Designing a nanobody against a DUF6318 family protein

The site on this DUF6318 family protein from Janibacter posed a problem of mixed chemistry. Its strands and neighbouring helix placed nonpolar side chains among charged ones, so a binder had to cover greasy surface without stranding polar groups away from water or a partner. All structures and effects on binding were computed, not measured, and reflected how a structure prediction model judged each interface.

Target sequence: MPSDLPEAAREETKEGAAAFGKYYFIQFGEATRTGDTSTIEMLDSADCPVCRDGVENINEDTQKGWTRSKNPYSVTDVQATKRPDEGFKVSMQVKVAAHKRLDSKGQSNGNIKATRYTLTEHVVWVGGKWQIPDWIAT

Starting nanobody: QVQLVESGGGLVQSGDSLRLSCTASGRTSSINLLGWYRQAPGKRRELVADIMRSGIADYADSVKGRFTISRDNTKDTVYLQMNSLKPEDTAVYYCNAFVQFEEEHYWGKGTQVTVSS

Folding the sequences together gives this model.
Amino acid sequence: MPSDLPEAAREETKEGAAAFGKYYFIQFGEATRTGDTSTIEMLDSADCPVCRDGVENINEDTQKGWTRSKNPYSVTDVQATKRPDEGFKVSMQVKVAAHKRLDSKGQSNGNIKATRYTLTEHVVWVGGKWQIPDWIAT
Amino acid sequence: QVQLVESGGGLVQSGDSLRLSCTASGRTSSINLLGWYRQAPGKRRELVADIMRSGIADYADSVKGRFTISRDNTKDTVYLQMNSLKPEDTAVYYCNAFVQFEEEHYWGKGTQVTVSS
Repeated sequence: MPSDLPEAAREETKEGAAAFGKYYFIQFGEATRTGDTSTIEMLDSADCPVCRDGVENINEDTQKGWTRSKNPYSVTDVQATKRPDEGFKVSMQVKVAAHKRLDSKGQSNGNIKATRYTLTEHVVWVGGKWQIPDWIAT
Repeated sequence: QVQLVESGGGLVQSGDSLRLSCTASGRTSSINLLGWYRQAPGKRRELVADIMRSGIADYADSVKGRFTISRDNTKDTVYLQMNSLKPEDTAVYYCNAFVQFEEEHYWGKGTQVTVSS
């Protein structure tokens, strides 16, 4: 687990699920900004297709030397609900600030429009730690 | 690049049960949501239920407690178990798949459900 993982996310609780779900998505934003996917790959499940698609999208930009001008994500209203079958549903409101895509020389080569969506994650506790097998932005 | 085939519709009596199935083919690993919409005569198409790959489900208020959505990822199939059917449930039921990185919805051609009183 990453050393900066919030203390709450080290416990199998409703609050831990919420903390982990928020942490994962903020790290997804950092991976988008920098091109470094190592943290989110540590946190996802091997059988998470959307996680693979997300990493692949970031890597397409990284291969071109493209980064983002900032981590544009703001997260509010984080709620976790115990599932009757396995783990937790974690939902949150995401705002994506308008920002720029940067080329390998640090110059803007595109504008990314502001947007917002609801993020829903499935978060599970396996072997003493959280994993994320699924998420969706709607 | 995703194809959807529904089955299981029909004519039933009020109070009966019916089970719809929808099988996806093509790039099914990219499907984030599978679900069911319905359209009654003279009405807009409405969400009935959808379900994430991991099994998180959501339902329209009008069907909560009566309908159950489930999916079998090994068969790329989504099911809608419809219990305690009412004439108001009469509609064409459409399977839907959402691929979020394409921002695309894919639709089946629909299956008729008719509930007589």

Residues were numbered sequentially along each chain, not by an antibody scheme. In the starting model, the binder's CDR2 lay against the strands around target Asp134, CDR1 and CDR3 met at target Ile136, and CDR3 also reached the helix. Each design was made from the best one so far, called the template.

1. As a variant of the starting template, S29G/L33K was predicted to be a far weaker binder. Binder Leu33 had packed against target Ile136, while binder Ser29 only grazed target Pro49. No reliable pose emerged. A charged lysine probably suited the isoleucine poorly, although glycine might also have loosened the loop.

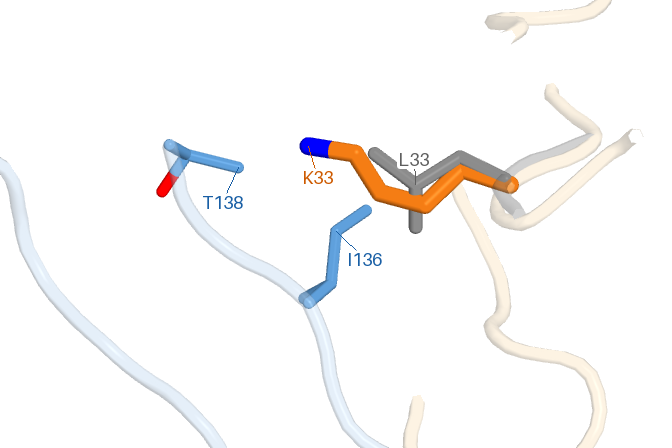
L33K is overlaid on the template's pose, with the old side chain gray, the new one orange, and target Ile136 and Thr138 blue. Dashes in these pictures mark polar contacts in a single prediction; the description keeps to bonds found in a majority of the models.

2. The H105R variant was expected to bind more tightly than the template. Neither histidine nor arginine at this CDR3 position touched the target consistently, so the contacts did not explain the gain. H105R was carried forward.

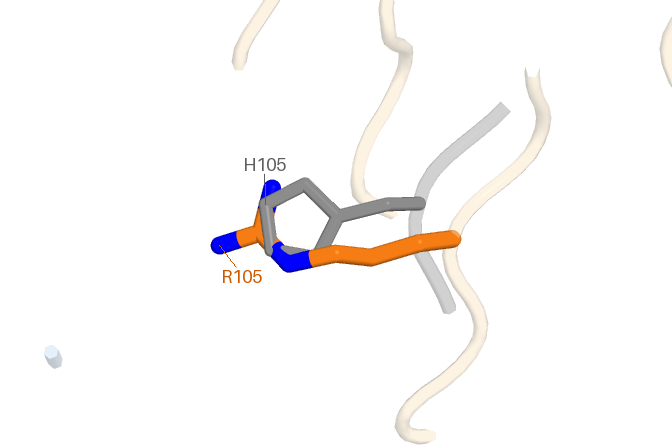
H105R is shown with no target residue close enough to draw.

3. Against the target, the S54T variant performed far worse than the template in the prediction. In CDR2, Ser54 had fitted against target His122 and Asp134, hydrogen bonding to Asp134 through its side chain and to target Arg83 and Asp134 through backbone interactions. The variant could not be placed with confidence. Since threonine retained a hydroxyl, its extra methyl group probably lacked room.

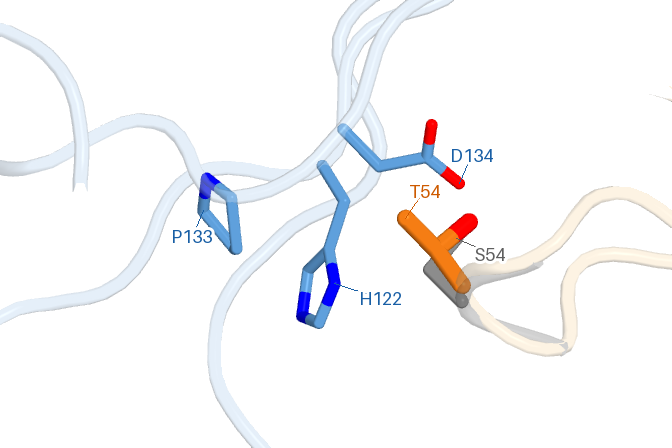
S54T is overlaid on the template's pose beside target His122, Pro133 and Asp134.

4. M52K/Q100L made a much weaker predicted binder than the template. Binder Met52 had covered target Thr120, Asp134, Trp135 and Ile136, while binder Gln100 touched the last two and hydrogen bonded to the backbone of target Ala137. No dependable pose remained. Burying a lysine or losing the glutamine's amide could each have been responsible.

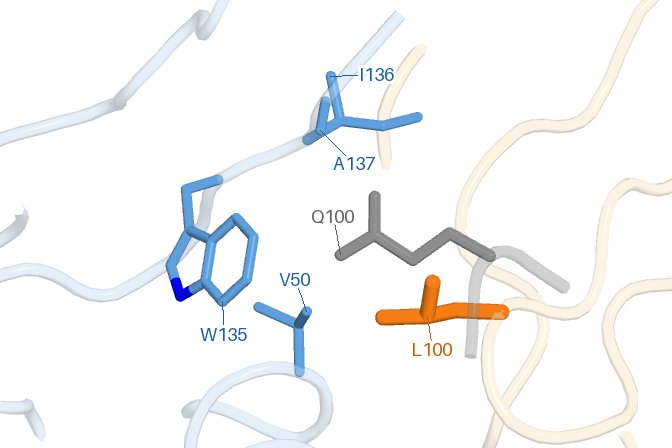
Q100L is overlaid on the template's pose near target Val50, Trp135, Ile136 and Ala137.

5. The Q100W/F101N variant was expected to bind far less tightly than the template. Both mutations removed CDR3 contact residues: Gln100, with its bond to target Ala137, and Phe101, which had rested on target Asp53, Gly54, Asn57 and Trp135. The model found no convincing arrangement, and possible crowding by tryptophan could not be separated from loss of the phenyl ring.

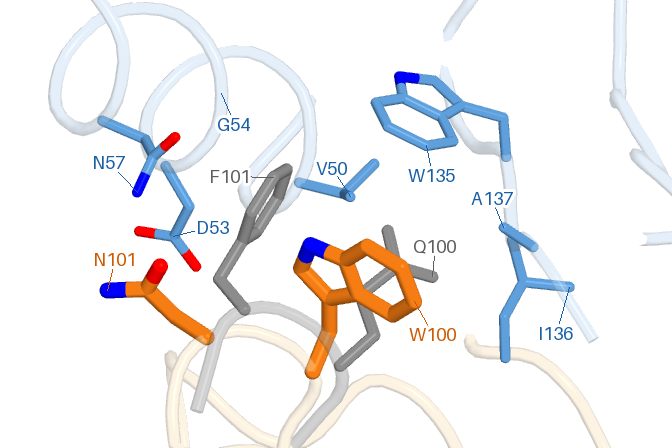
Q100W/F101N is overlaid on the template's pose near target Asp53, Asn57, Trp135 and Ala137.

6. The F101L variant performed worse than the template in the calculation. Of the phenylalanine's partners, leucine retained only target Asp53, and a new salt bridge from binder Asp58 to target Lys89 did not compensate. Hydrophobicity alone seemed insufficient without the ring's reach and broad face.

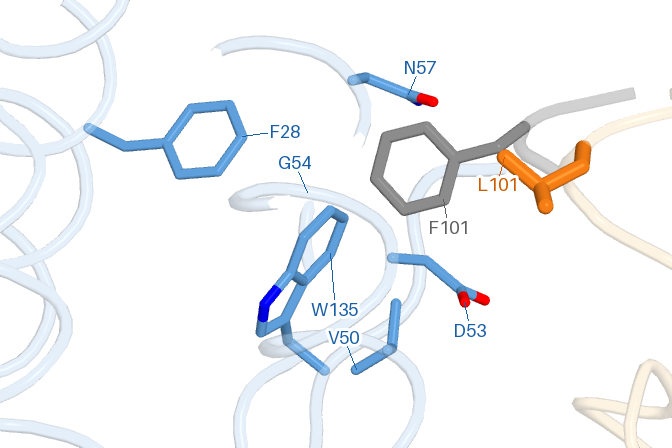
F101L is shown with target Asp53, Gly54, Asn57 and Trp135.

7. As a variant of the template, N32S/F101E was a weaker predicted binder. Binder Ser32 touched target Ile136 as asparagine had, but binder Glu101 made no lasting contact, and several CDR2 contacts shifted. Losing the ring and bringing a carboxylate near target Asp53 offered the likelier explanation.

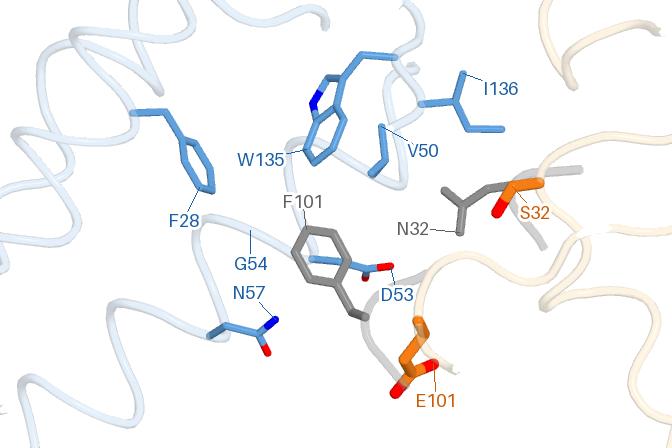
N32S/F101E is shown with target Asp53, Asn57, Trp135 and Ile136.

8. The S54P/F101R variant was expected to bind less tightly than the template. Binder Arg101 formed salt bridges with target Asp53 and Glu56 but gave up the ring's other packing. Binder Pro54 stayed against target His122 and Asp134 but, lacking a hydroxyl and a backbone NH, no longer hydrogen bonded to the aspartate. The new charge pairs apparently could not repay these combined losses.

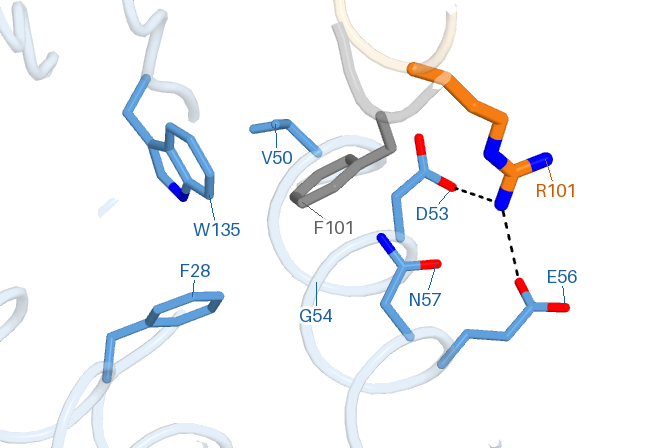
F101R is shown with target Asp53, Glu56, Asn57 and Trp135.

9. Against the target, L33H/M52Y was computed to perform far worse than the template. Binder Leu33 and Met52 had both pressed on target Ile136, and their replacement left no trustworthy pose. Rigid, more polar rings may have fitted badly there, although neither mutation was tested alone.

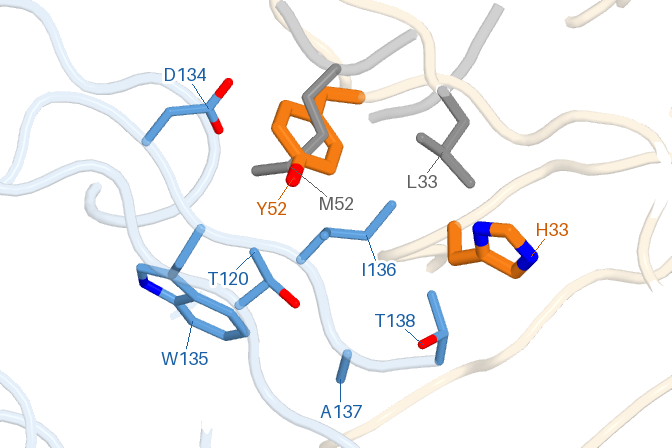
L33H/M52Y is shown with target Thr120, Asp134, Trp135 and Ile136.

10. R53Y/F98Y made a stronger predicted binder than the template. Binder Tyr53 preserved the contact with target Pro49 and the backbone hydrogen bond to target Asp134, and added packing and a hydrogen bond with target Asp47. Binder Tyr98 lay on target Ile136 as phenylalanine had. Nearby, binder Ser54 exchanged its bond to target Arg83 for one to target His122. This design alone could not apportion the credit, and both mutations entered the template.

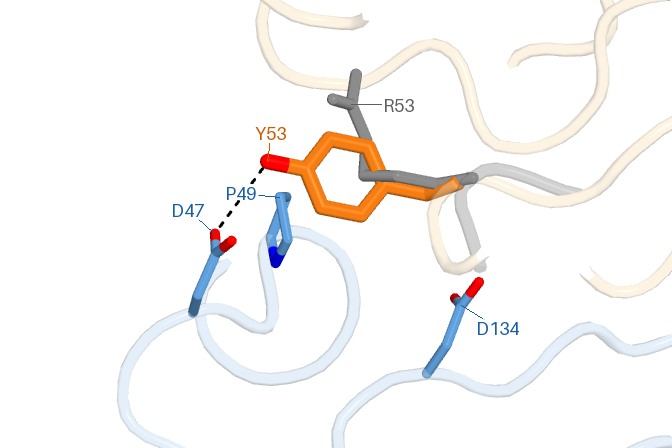
R53Y is shown with target Asp47, Pro49 and Asp134.

11. The N32S variant was expected to bind about as well as the template, which was retained. Either small polar side chain in CDR1 touched target Ile136, and binder Gln100 gained a bond to the backbone of target Trp135. This tolerance pointed to F101E as the liability in design 7.

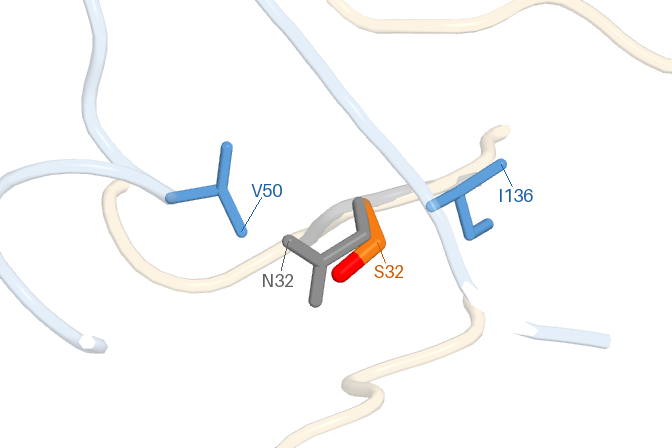
N32S is shown with target Val50 and Ile136.

12. In the prediction, the I56L variant performed on par with the template and was not adopted. Leucine in CDR2 met the same target residues, Arg83, Lys89 and His122, while contacts elsewhere were both gained and lost. The branching of this aliphatic side chain seemed to matter little.

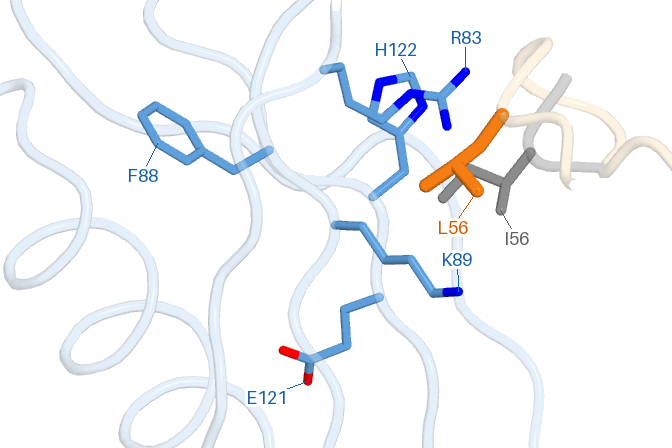
I56L is shown with target Arg83, Lys89 and His122.

13. As a variant of the template, Y53I/G55P was predicted to be a weaker binder. Binder Ile53 kept the backbone bond to target Asp134 but lost target Asp47 and Pro49, while binder Pro55 merely brushed target Arg83 and Asp85. A hydrogen bond from binder Ser30 to target Asp53 also disappeared. Lost packing or a loop constrained by proline could have explained the decline.

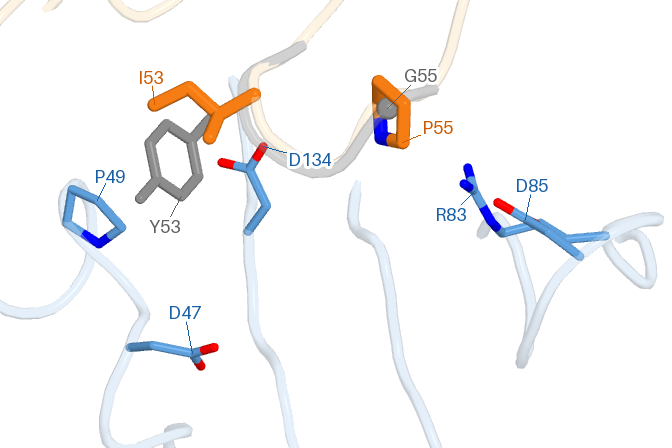
Y53I/G55P is shown with target Asp47, Pro49, Arg83, Asp85 and Asp134.

14. The S29H/S54E variant was expected to bind much less tightly than the template. Binder Ser29 had only skimmed target Asp53, whereas binder Ser54 had hydrogen bonded to target His122 and Asp134. No reliable pose was found. The likelier cause was glutamate, which brought bulk and negative charge beside an aspartate.

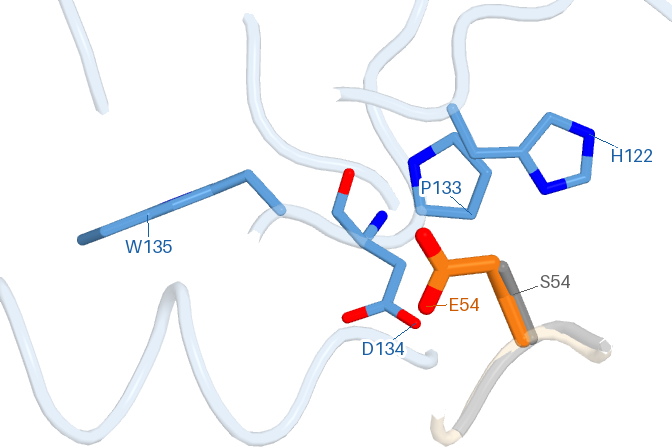
S54E is overlaid on the template's pose beside target His122, Pro133, Asp134 and Trp135.

15. Against the target, the Y98D variant was computed to perform worse than the template. Binder Tyr98 had packed against target Ile136, but aspartate found no steady partner, presumably being too short and too polar. New contacts from binder Asn32 and Gln100 to target Val50 did not make up the difference.

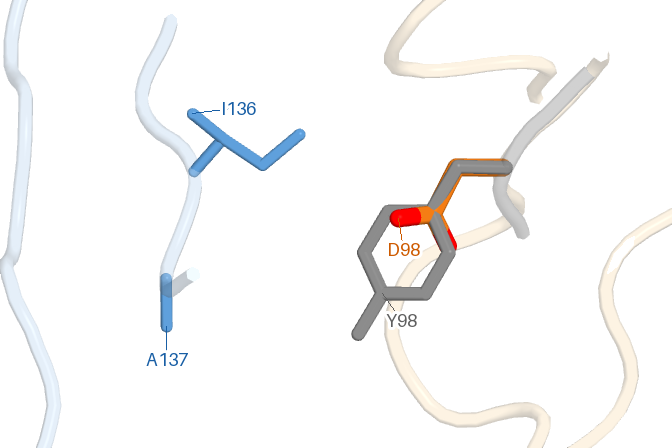
Y98D is shown with target Ile136 and Ala137.

16. E103N was predicted to be about as effective a binder as the template and was not kept. Neither side chain at this CDR3 position engaged the target persistently, consistent with its charge mattering little.

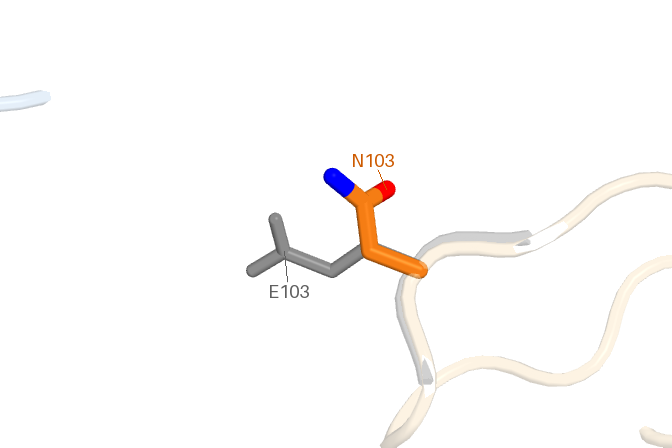
E103N is shown with no target residue near enough to draw.

17. The Y53R variant was expected to bind about as tightly as the template, which stayed unchanged. The restored arginine lost target Asp47 but kept target Pro49 and the backbone bond to target Asp134, and binder Ser54 switched back from target His122 to Arg83. This reversion suggested that F98Y had supplied much of the gain in design 10, although its unchanged contact did not show why.

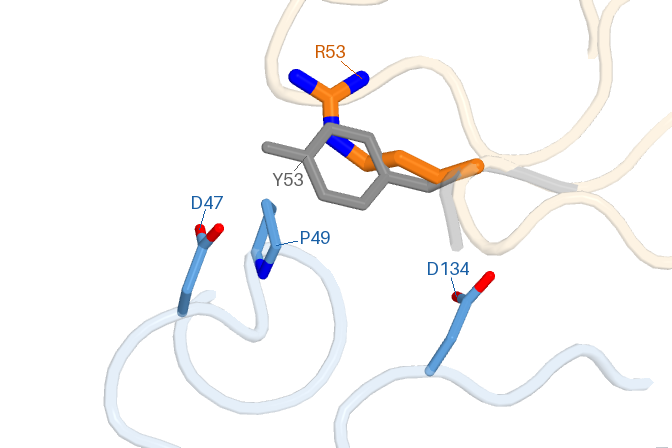
Y53R is shown with target Asp47, Pro49 and Asp134.

The best design overall was design 10, carrying R53Y/F98Y/H105R relative to the start. It was predicted to bind better than the starting nanobody, with a confidently modelled interface.

Final sequence: QVQLVESGGGLVQSGDSLRLSCTASGRTSSINLLGWYRQAPGKRRELVADIMYSGIADYADSVKGRFTISRDNTKDTVYLQMNSLKPEDTAVYYCNAYVQFEEERYWGKGTQVTVSS

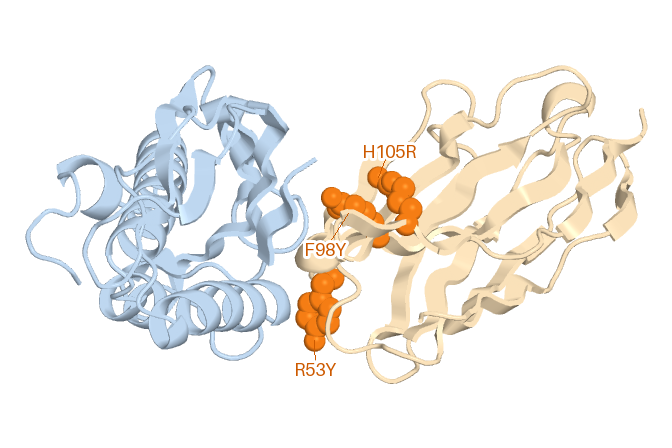
The final complex is shown with the target pale blue, the binder pale orange, and side chains that differ from the start as orange spheres.

The predictions favored a largely nonpolar collar around target Ile136, formed by binder Leu33, Met52 and an aromatic ring at position 98, preferably tyrosine, with Gln100 bonding to the adjacent target backbone. They also favored a small serine at binder position 54 against target His122 and Asp134, and phenylalanine at 101 facing the helix. Binder position 53 accepted tyrosine or arginine, both of which reached target Pro49, and Arg105 helped without an evident contact. Conservative changes at binder positions 32, 56 and 103 were tolerated. The predictions disfavored enlarging Ser54 or removing the rings at 98 and 101, even when salt bridges were gained. Charged or aromatic replacements at binder positions 33 and 52 also appeared best avoided, although that evidence came only from paired mutations.